# Reviewing a minibinder against a Nif11 domain protein

An isoleucine on a target helix sits in the middle of this binding site, where the starting binder meets both its side chain and its backbone. The target is a Nif11 domain-containing protein from Methylococcaceae, and the sequence used may be just one domain of it. The binder is a helical miniprotein of 71 residues.

Target sequence: MISSFREALEQARAALPDSSFAKQEGIDPELIHRINAALGSTDTNDAQLKQLLIESRIALPTAWQNHGGCSEELLDTIDRAILK

Starting binder sequence: MSKLARAFLRQLRREFESPAAIRRAKTGAEIVLEDARHQGKSEREVRDLERRLDRAIERQARGLARRLAAR

Backbone model:
Amino acid sequence: MISSFREALEQARAALPDSSFAKQEGIDPELIHRINAALGSTDTNDAQLKQLLIESRIALPTAWQNHGGCSEELLDTIDRAILK
Amino acid sequence: MSKLARAFLRQLRREFESPAAIRRAKTGAEIVLEDARHQGKSEREVRDLERRLDRAIERQARGLARRLAAR
């Protein structure tokens, strides 16, 4: 069974900067490392994926503020996954 | 107060640019409150955080309304 949290987290990761650029965009590089590790492991449980997704949800508007634009479709996708 | 809640409250200090920002802030606040409950915060702590989030969002919403009315 494919976790809805994993699917949403993959989309969130694609919208976040790489760890080497994260600080410049106001994002904790350690968050990026934790997401990469979780997505790279099949053993990460749903609670861990949800927590990372929640942290990503809060971080994403900050990253977009520094580069303009905001993907409301992505935020809606994340919110549906967390709040259900 | 958790690290996530502090980061979100910091984010709420920035001016809202549109009514859509209000909706996104309310959804973000709901997520932050649910996270606090899952982290085992007491009901009092969650209510205190909720009040802080509500006040922050209302402050920004009133500011936005004033700016829109002035145009």

All structures and all changes in binding described here are computed, and none has been checked by experiment.

The central isoleucine is target I58. Binder L4 and F8 from helix 1 and V32 from helix 2 gather around it, while binder Q11 hydrogen-bonds to its backbone and to target T62. Binder I31 rests in a nonpolar patch formed by target I54, I82 and L83. The surroundings are more polar: binder K3 pairs with target D28, binder R24 pairs with target E72, and binder R14 hydrogen-bonds to target Q65. Each step mutates the best design so far, called the incumbent, and is judged against it.

## Step 1: R14E

Our calculations indicate that R14E is roughly neutral toward complex formation with the target. Binder R14 lies in the loop after helix 1 and hydrogen-bonds to target Q65, which the glutamate only grazes. Giving up that bond and reversing the charge have little effect, which suggests that the contact is worth little, as is common where water can replace a polar partner. The starting design remains the incumbent.

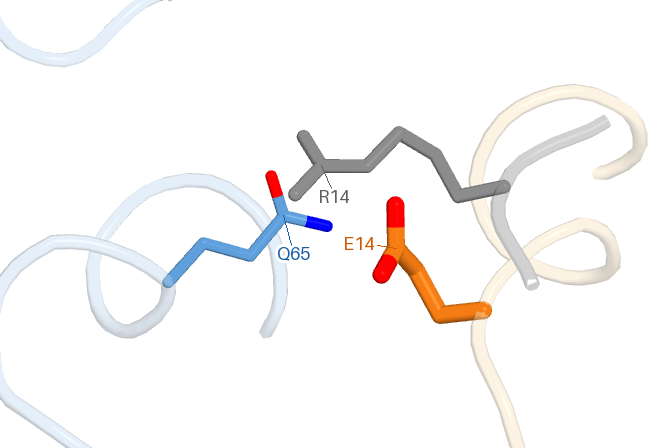
Close-up of R14E beside target Q65, with the old side chain in gray, the new one in orange and the target in blue. These views use one predicted model apiece and draw its polar contacts as dashes; the text goes by what most predictions agree on, which may be fewer bonds.

## Step 2: I31D and D35N

Together, I31D and D35N yield a binder that is predicted to grip the target less firmly than the incumbent does. Both positions are on helix 2, where binder I31 nestles against target I54, I82 and L83, and binder D35 lightly brushes target Q51 and I54.

The variant cannot be placed reliably on the target, so its contacts are unknown. Burying a carboxylate among nonpolar side chains is generally costly and offers a plausible explanation, but the effects of the two mutations are not separated. Neither is kept.

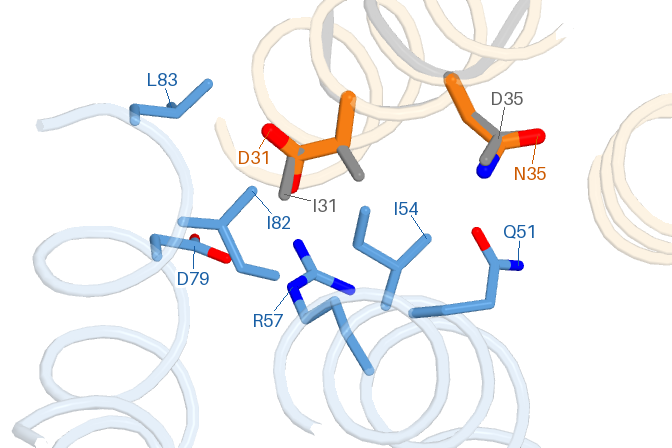
I31D and D35N, with the variant laid onto the earlier design's pose, near target Q51, I54, R57, D79, I82 and L83.

## Step 3: T27V

For T27V, predicted affinity is flat. Binder T27, on helix 2, leans against target D79, and valine does the same. The two side chains have nearly the same shape, with a methyl group in valine replacing the threonine hydroxyl, so this contact seems to need no polar group from the binder. The incumbent keeps T27.

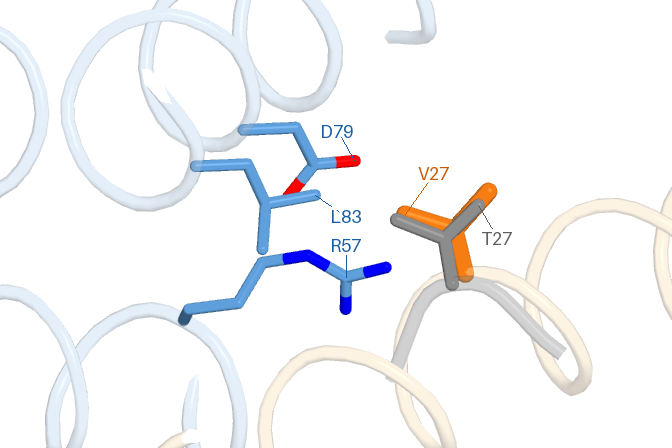
Close-up of T27V with target R57, D79 and L83.

## Step 4: Q11L

The calculations indicate that Q11L disfavors complex formation. In the incumbent, binder Q11 reaches from helix 1 to hydrogen-bond with target T62 and the backbone of target I58, while lying against target P61. Leucine offers nonpolar bulk, but its side chain can make neither bond. The modelling finds no dependable binding arrangement for the variant, so the missing bonds are a likely cause rather than a demonstrated one. Binder Q11 stays.

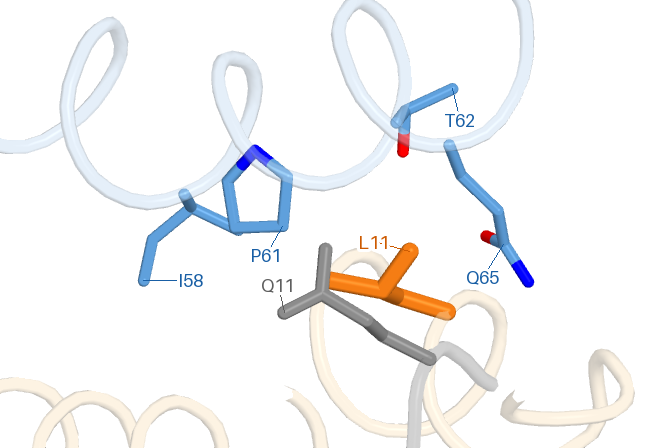
Close-up of Q11L with target I58, P61, T62 and Q65.

## Step 5: G28M

G28M gives a binder whose modelled hold on the target is weaker than the incumbent's. Binder G28 sits on helix 2, just within reach of target R57 and I58. With methionine there, the binder's position becomes uncertain. A glycine facing the target can mark a place where two helices come very close, and a long side chain may force them apart. The mutation is dropped.

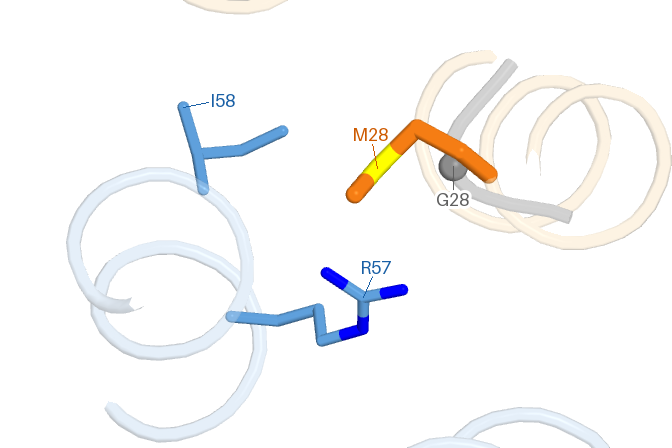
Close-up of G28M with target R57 and I58.

## Step 6: R14Q

With R14Q, computed affinity stays about level. The hydrogen bond from binder R14 to target Q65 disappears, and the glutamine finds no lasting partner on the target. Elsewhere, binder L4 loses its contact with target E55. Neither loss registers in the outcome, which again suggests that this loop position carries little of the interface. The incumbent is unchanged.

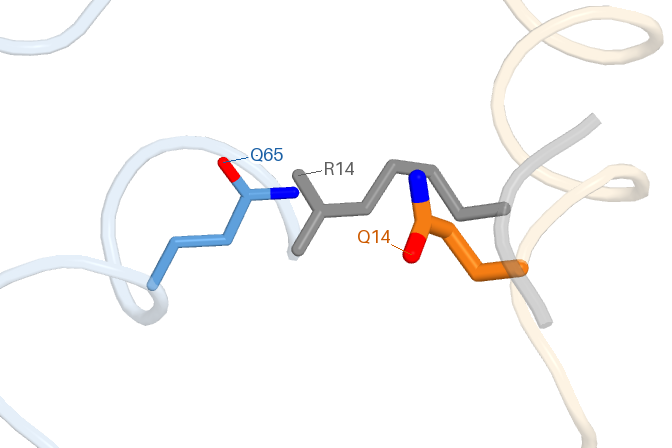
Close-up of R14Q with target Q65.

## Step 7: I31V

By our calculations, I31V neither favors nor disfavors complex formation appreciably. Valine preserves the contacts of binder I31 with target I54, I82 and L83 and also meets target R57. Nearby, binder R23 gains a salt bridge to target E72, and binder T27 gains a hydrogen bond to target D79.

The patch appears to accept a slightly smaller branched, nonpolar residue. The added polar contacts bring no net advantage, so a fuller set of contacts need not mean a better design. Binder I31 is retained.

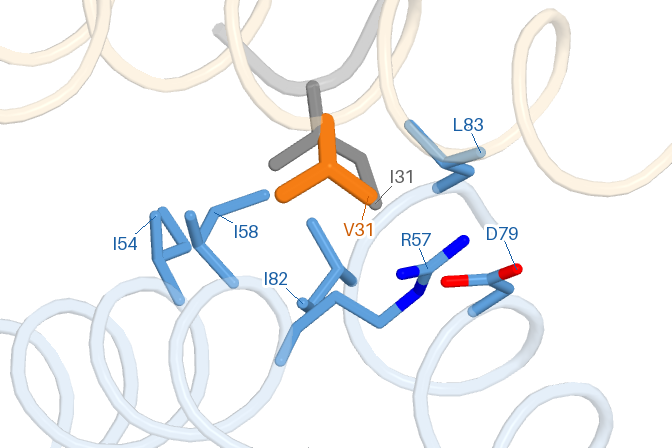
Close-up of I31V with target I54, R57, I58, D79, I82 and L83.

## Step 8: R14S

R14S yields a binder expected to grip the target about as firmly as the incumbent. The short serine only skims target Q65, where arginine makes a hydrogen bond. Acidic, amide and small hydroxyl side chains have now all matched arginine here, so neither charge nor length seems to matter much among these polar choices. The starting design is still the incumbent.

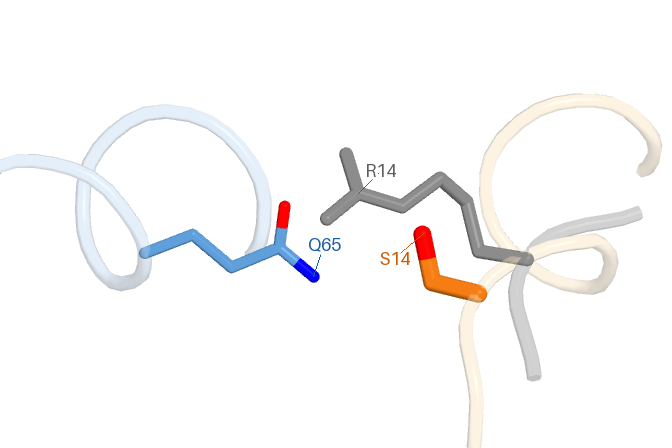
Close-up of R14S with target Q65.

## Step 9: A20R and E34L

With A20R and E34L together, predicted affinity goes up. On helix 2, binder A20 scarcely reaches target E72, whereas R20 lies against it. Farther along, binder E34 has no persistent target contact, and L34 makes glancing contact with target K50 and I82. Binder R24 also gains a hydrogen bond to the backbone of target E72 and a salt bridge with target D76, while binder R14 loses its bond to target Q65.

Extra positive charge may suit the acidic stretch around target E72, and leucine may suit the edge of the nonpolar patch. Neither mutation is tested alone, so the gain belongs to the pair. Both are carried forward in the new incumbent.

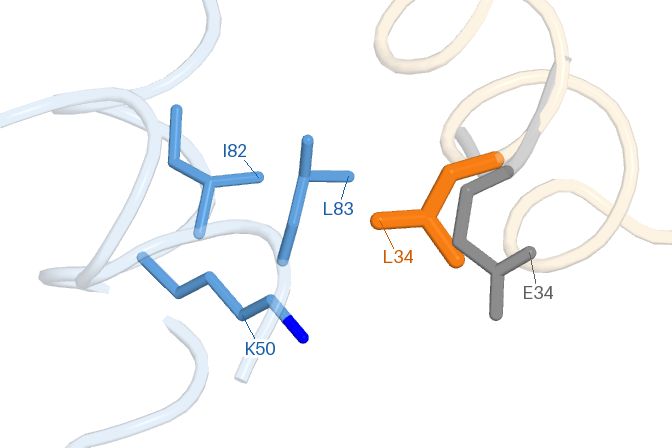
Close-up of E34L with target K50, I82 and L83.

## Step 10: F8I and Q11Y

Our calculations indicate that F8I combined with Q11Y strongly disfavors complex formation. In the incumbent, binder F8 presses against target I58, and binder Q11 hydrogen-bonds to that residue's backbone and to target T62. No trustworthy placement emerges for the variant.

Isoleucine lacks the reach and broad face of phenylalanine, and tyrosine cannot reproduce the geometry of a glutamine amide. Either change to helix 1 could upset the center of the site, and their shares of the loss are unknown. Both are discarded.

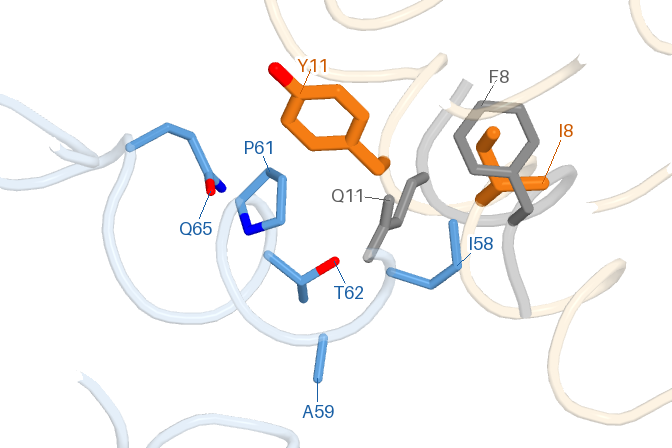
Close-up of F8I and Q11Y with target I58, A59, P61, T62 and Q65.

## Step 11: R14L and I31D

R14L with I31D yields a binder predicted to grip far less firmly than the incumbent. Before the change, binder R14 only brushes target P61 and Q65, while binder I31 is seated against target I54, R57, I82 and L83. Afterward, the model cannot settle on a bound arrangement.

Both variants containing I31D fare poorly, which fits a penalty for putting charge into the nonpolar patch. That remains an inference, because neither I31D nor R14L is tried by itself. The incumbent stands.

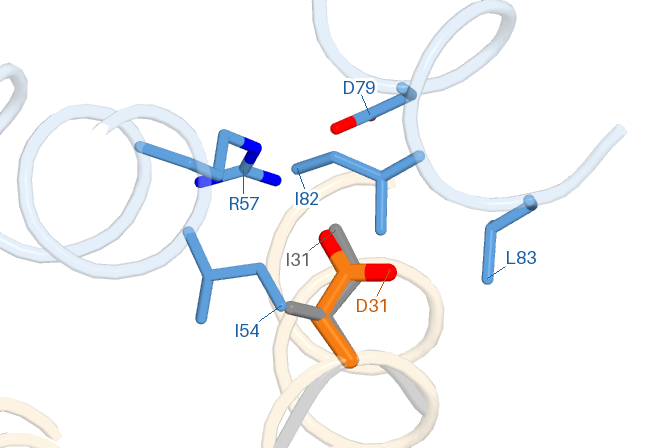
I31D, with the variant laid onto the earlier design's pose, near target I54, R57, D79, I82 and L83.

## Step 12: L4A

For L4A, predicted affinity is sharply down. Binder L4, early in helix 1, fits against target E55 and I58, and alanine retains only a faint contact with I58. Elsewhere, binder I31 picks up target D79, and binder R24 loses its backbone hydrogen bond to target R57.

The contact with target E55 also vanishes in step 6 without evident cost, so reduced nonpolar cover over target I58 is the likelier explanation. Binder L4 is kept.

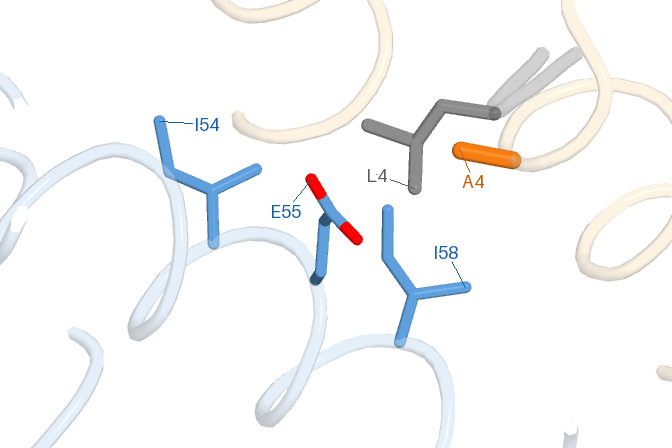
Close-up of L4A with target I54, E55 and I58.

## Step 13: T27I and E50R

In our calculations, T27I with E50R is about neutral toward complex formation. Isoleucine at binder position 27 rests on target D79, as threonine and valine do. Binder position 50, on helix 3, makes no sustained target contact as either glutamate or arginine. Binder R24 comes close to the like-charged target R57 in this variant, with no apparent net penalty. Neither mutation is adopted.

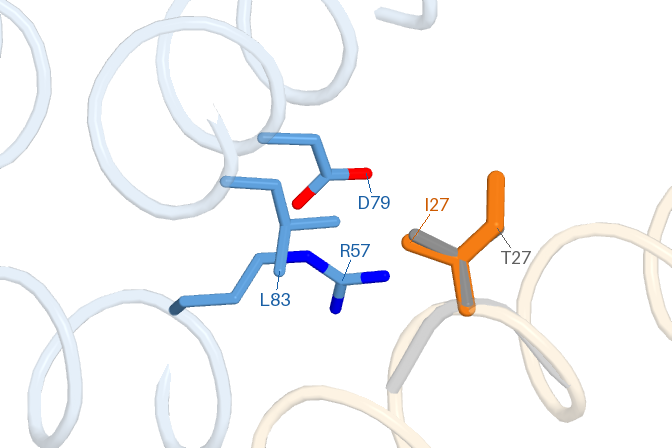
Close-up of T27I with target R57, D79 and L83.

## Step 14: G28A

G28A produces a binder that is predicted to hold the target more firmly than the incumbent. Like glycine, the alanine makes only light contact with target R57 and I58, and binder R24 loses its backbone hydrogen bond to target R57. The contacts therefore do not explain the gain.

Alanine favors helical structure more than glycine does, so it may steady helix 2 while fitting a space too tight for methionine. G28A joins A20R and E34L in the incumbent.

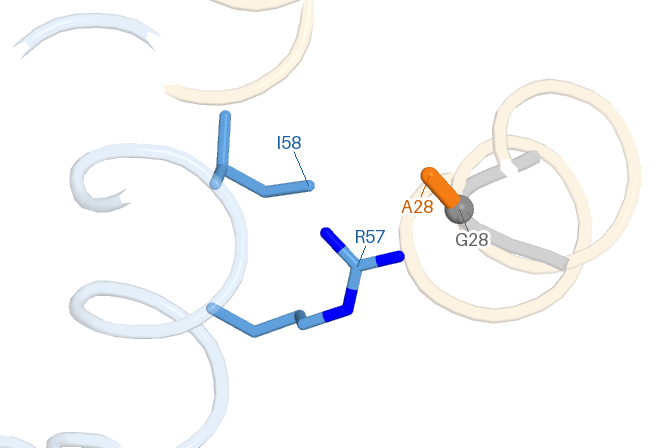
Close-up of G28A with target R57 and I58.

## Step 15: A28L

With A28L, computed affinity falls steeply. Binder A28 sits lightly against target R57 and I58, and the leucine variant has no well-defined position on the target. Leucine and methionine are both good helix formers, yet both lose to a smaller residue here. A size limit fits all the substitutions tried: there seems to be room for a methyl group but not for a bulky chain. Binder A28 stays.

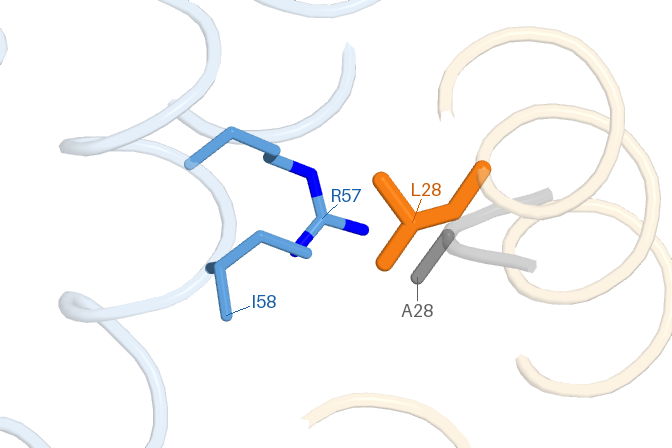
Close-up of A28L with target R57 and I58.

## Step 16: R24M

The calculations indicate that R24M weighs heavily against complex formation. In the incumbent, binder R24 on helix 2 forms salt bridges with target E72, D76 and D79. It also hydrogen-bonds to the backbone of target E72 and lies along target E72 and L75.

Methionine keeps a long, flexible chain but has neither the charge nor the hydrogen-bond donors. Its contacts cannot be assigned with confidence, though the result suggests that this acidic cluster needs a positive partner. Binder R24 is retained.

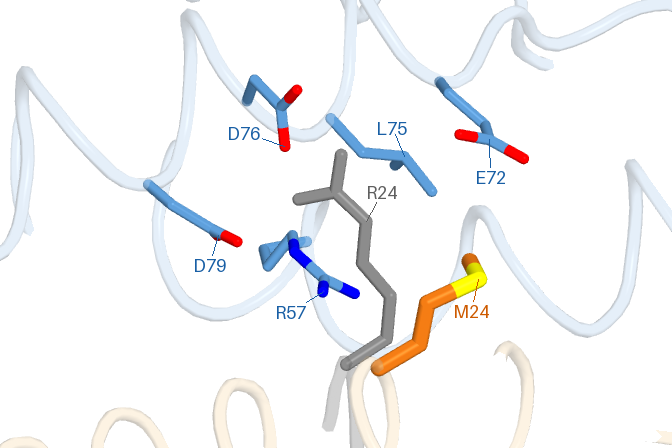
Close-up of R24M with target R57, E72, L75, D76 and D79.

## Step 17: H38E

For H38E, predicted affinity is up. Binder H38, toward the end of helix 2, makes only marginal contact with target K50, whereas glutamate forms a salt bridge with it. Replacing a mostly neutral ring with a flexible carboxylate gives the lysine a complementary charge, which plausibly accounts for the gain. H38E is carried forward.

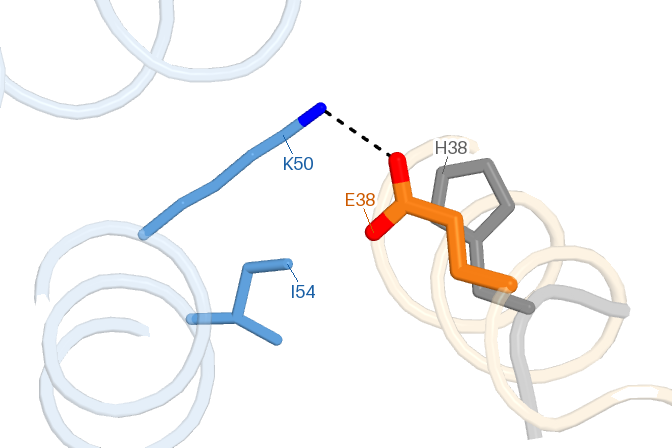
Close-up of H38E with target K50 and I54.

## The final design: A20R, G28A, E34L and H38E

The best design overall is the incumbent after step 17, which is predicted to bind far better than the starting design.

Final binder sequence: MSKLARAFLRQLRREFESPRAIRRAKTAAEIVLLDAREQGKSEREVRDLERRLDRAIERQARGLARRLAAR

Its interface is modelled with confidence and preserves the original core around target I58. Binder D35 now hydrogen-bonds to target Q51 and rests against target I54, next to the salt bridge between binder E38 and target K50. Binder R14 again bonds to target Q65. The only steady contact of binder R24 in this model is with target L75, so the particular salt bridges seen earlier deserve caution.

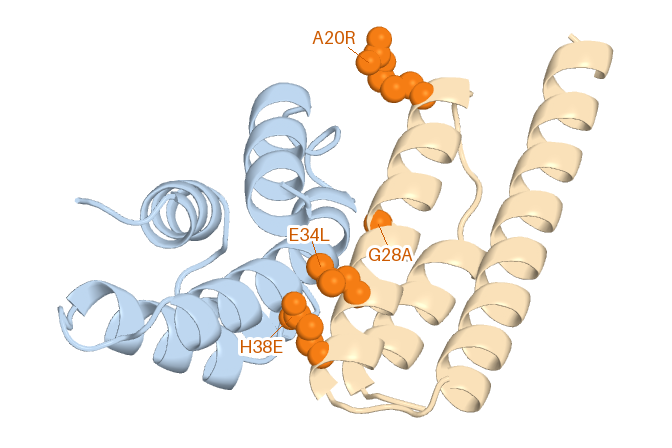
The whole final complex, with the target in pale blue, the binder in pale orange and the side chains that differ from the start as orange spheres.

## What this target wants from a binder

The predictions favor nonpolar cover over target I58, supplied by binder L4, F8 and V32, beside a glutamine at binder position 11 that bonds to the target backbone and to target T62. Single mutations support L4 and Q11, whereas F8 is changed only in a pair and V32 is untested. The patch of target I54, I82 and L83 accepts isoleucine or valine at binder position 31. Facing target R57 and I58, alanine is the best residue tried at binder position 28.

Around this core, the predictions favor complementary charges: arginine at binder position 24 near target E72, D76 and D79, and glutamate at binder position 38 opposite target K50. Binder R20 and L34 are favored as a pair. Binder position 14 tolerates varied polar residues, and position 27 tolerates threonine, valine or isoleucine, with no gain at either.

On the binder, the changes to avoid are trimming L4 to alanine, replacing Q11 or R24 with a nonpolar residue, putting a bulky side chain at position 28 and, on less direct evidence, placing a negative charge at position 31.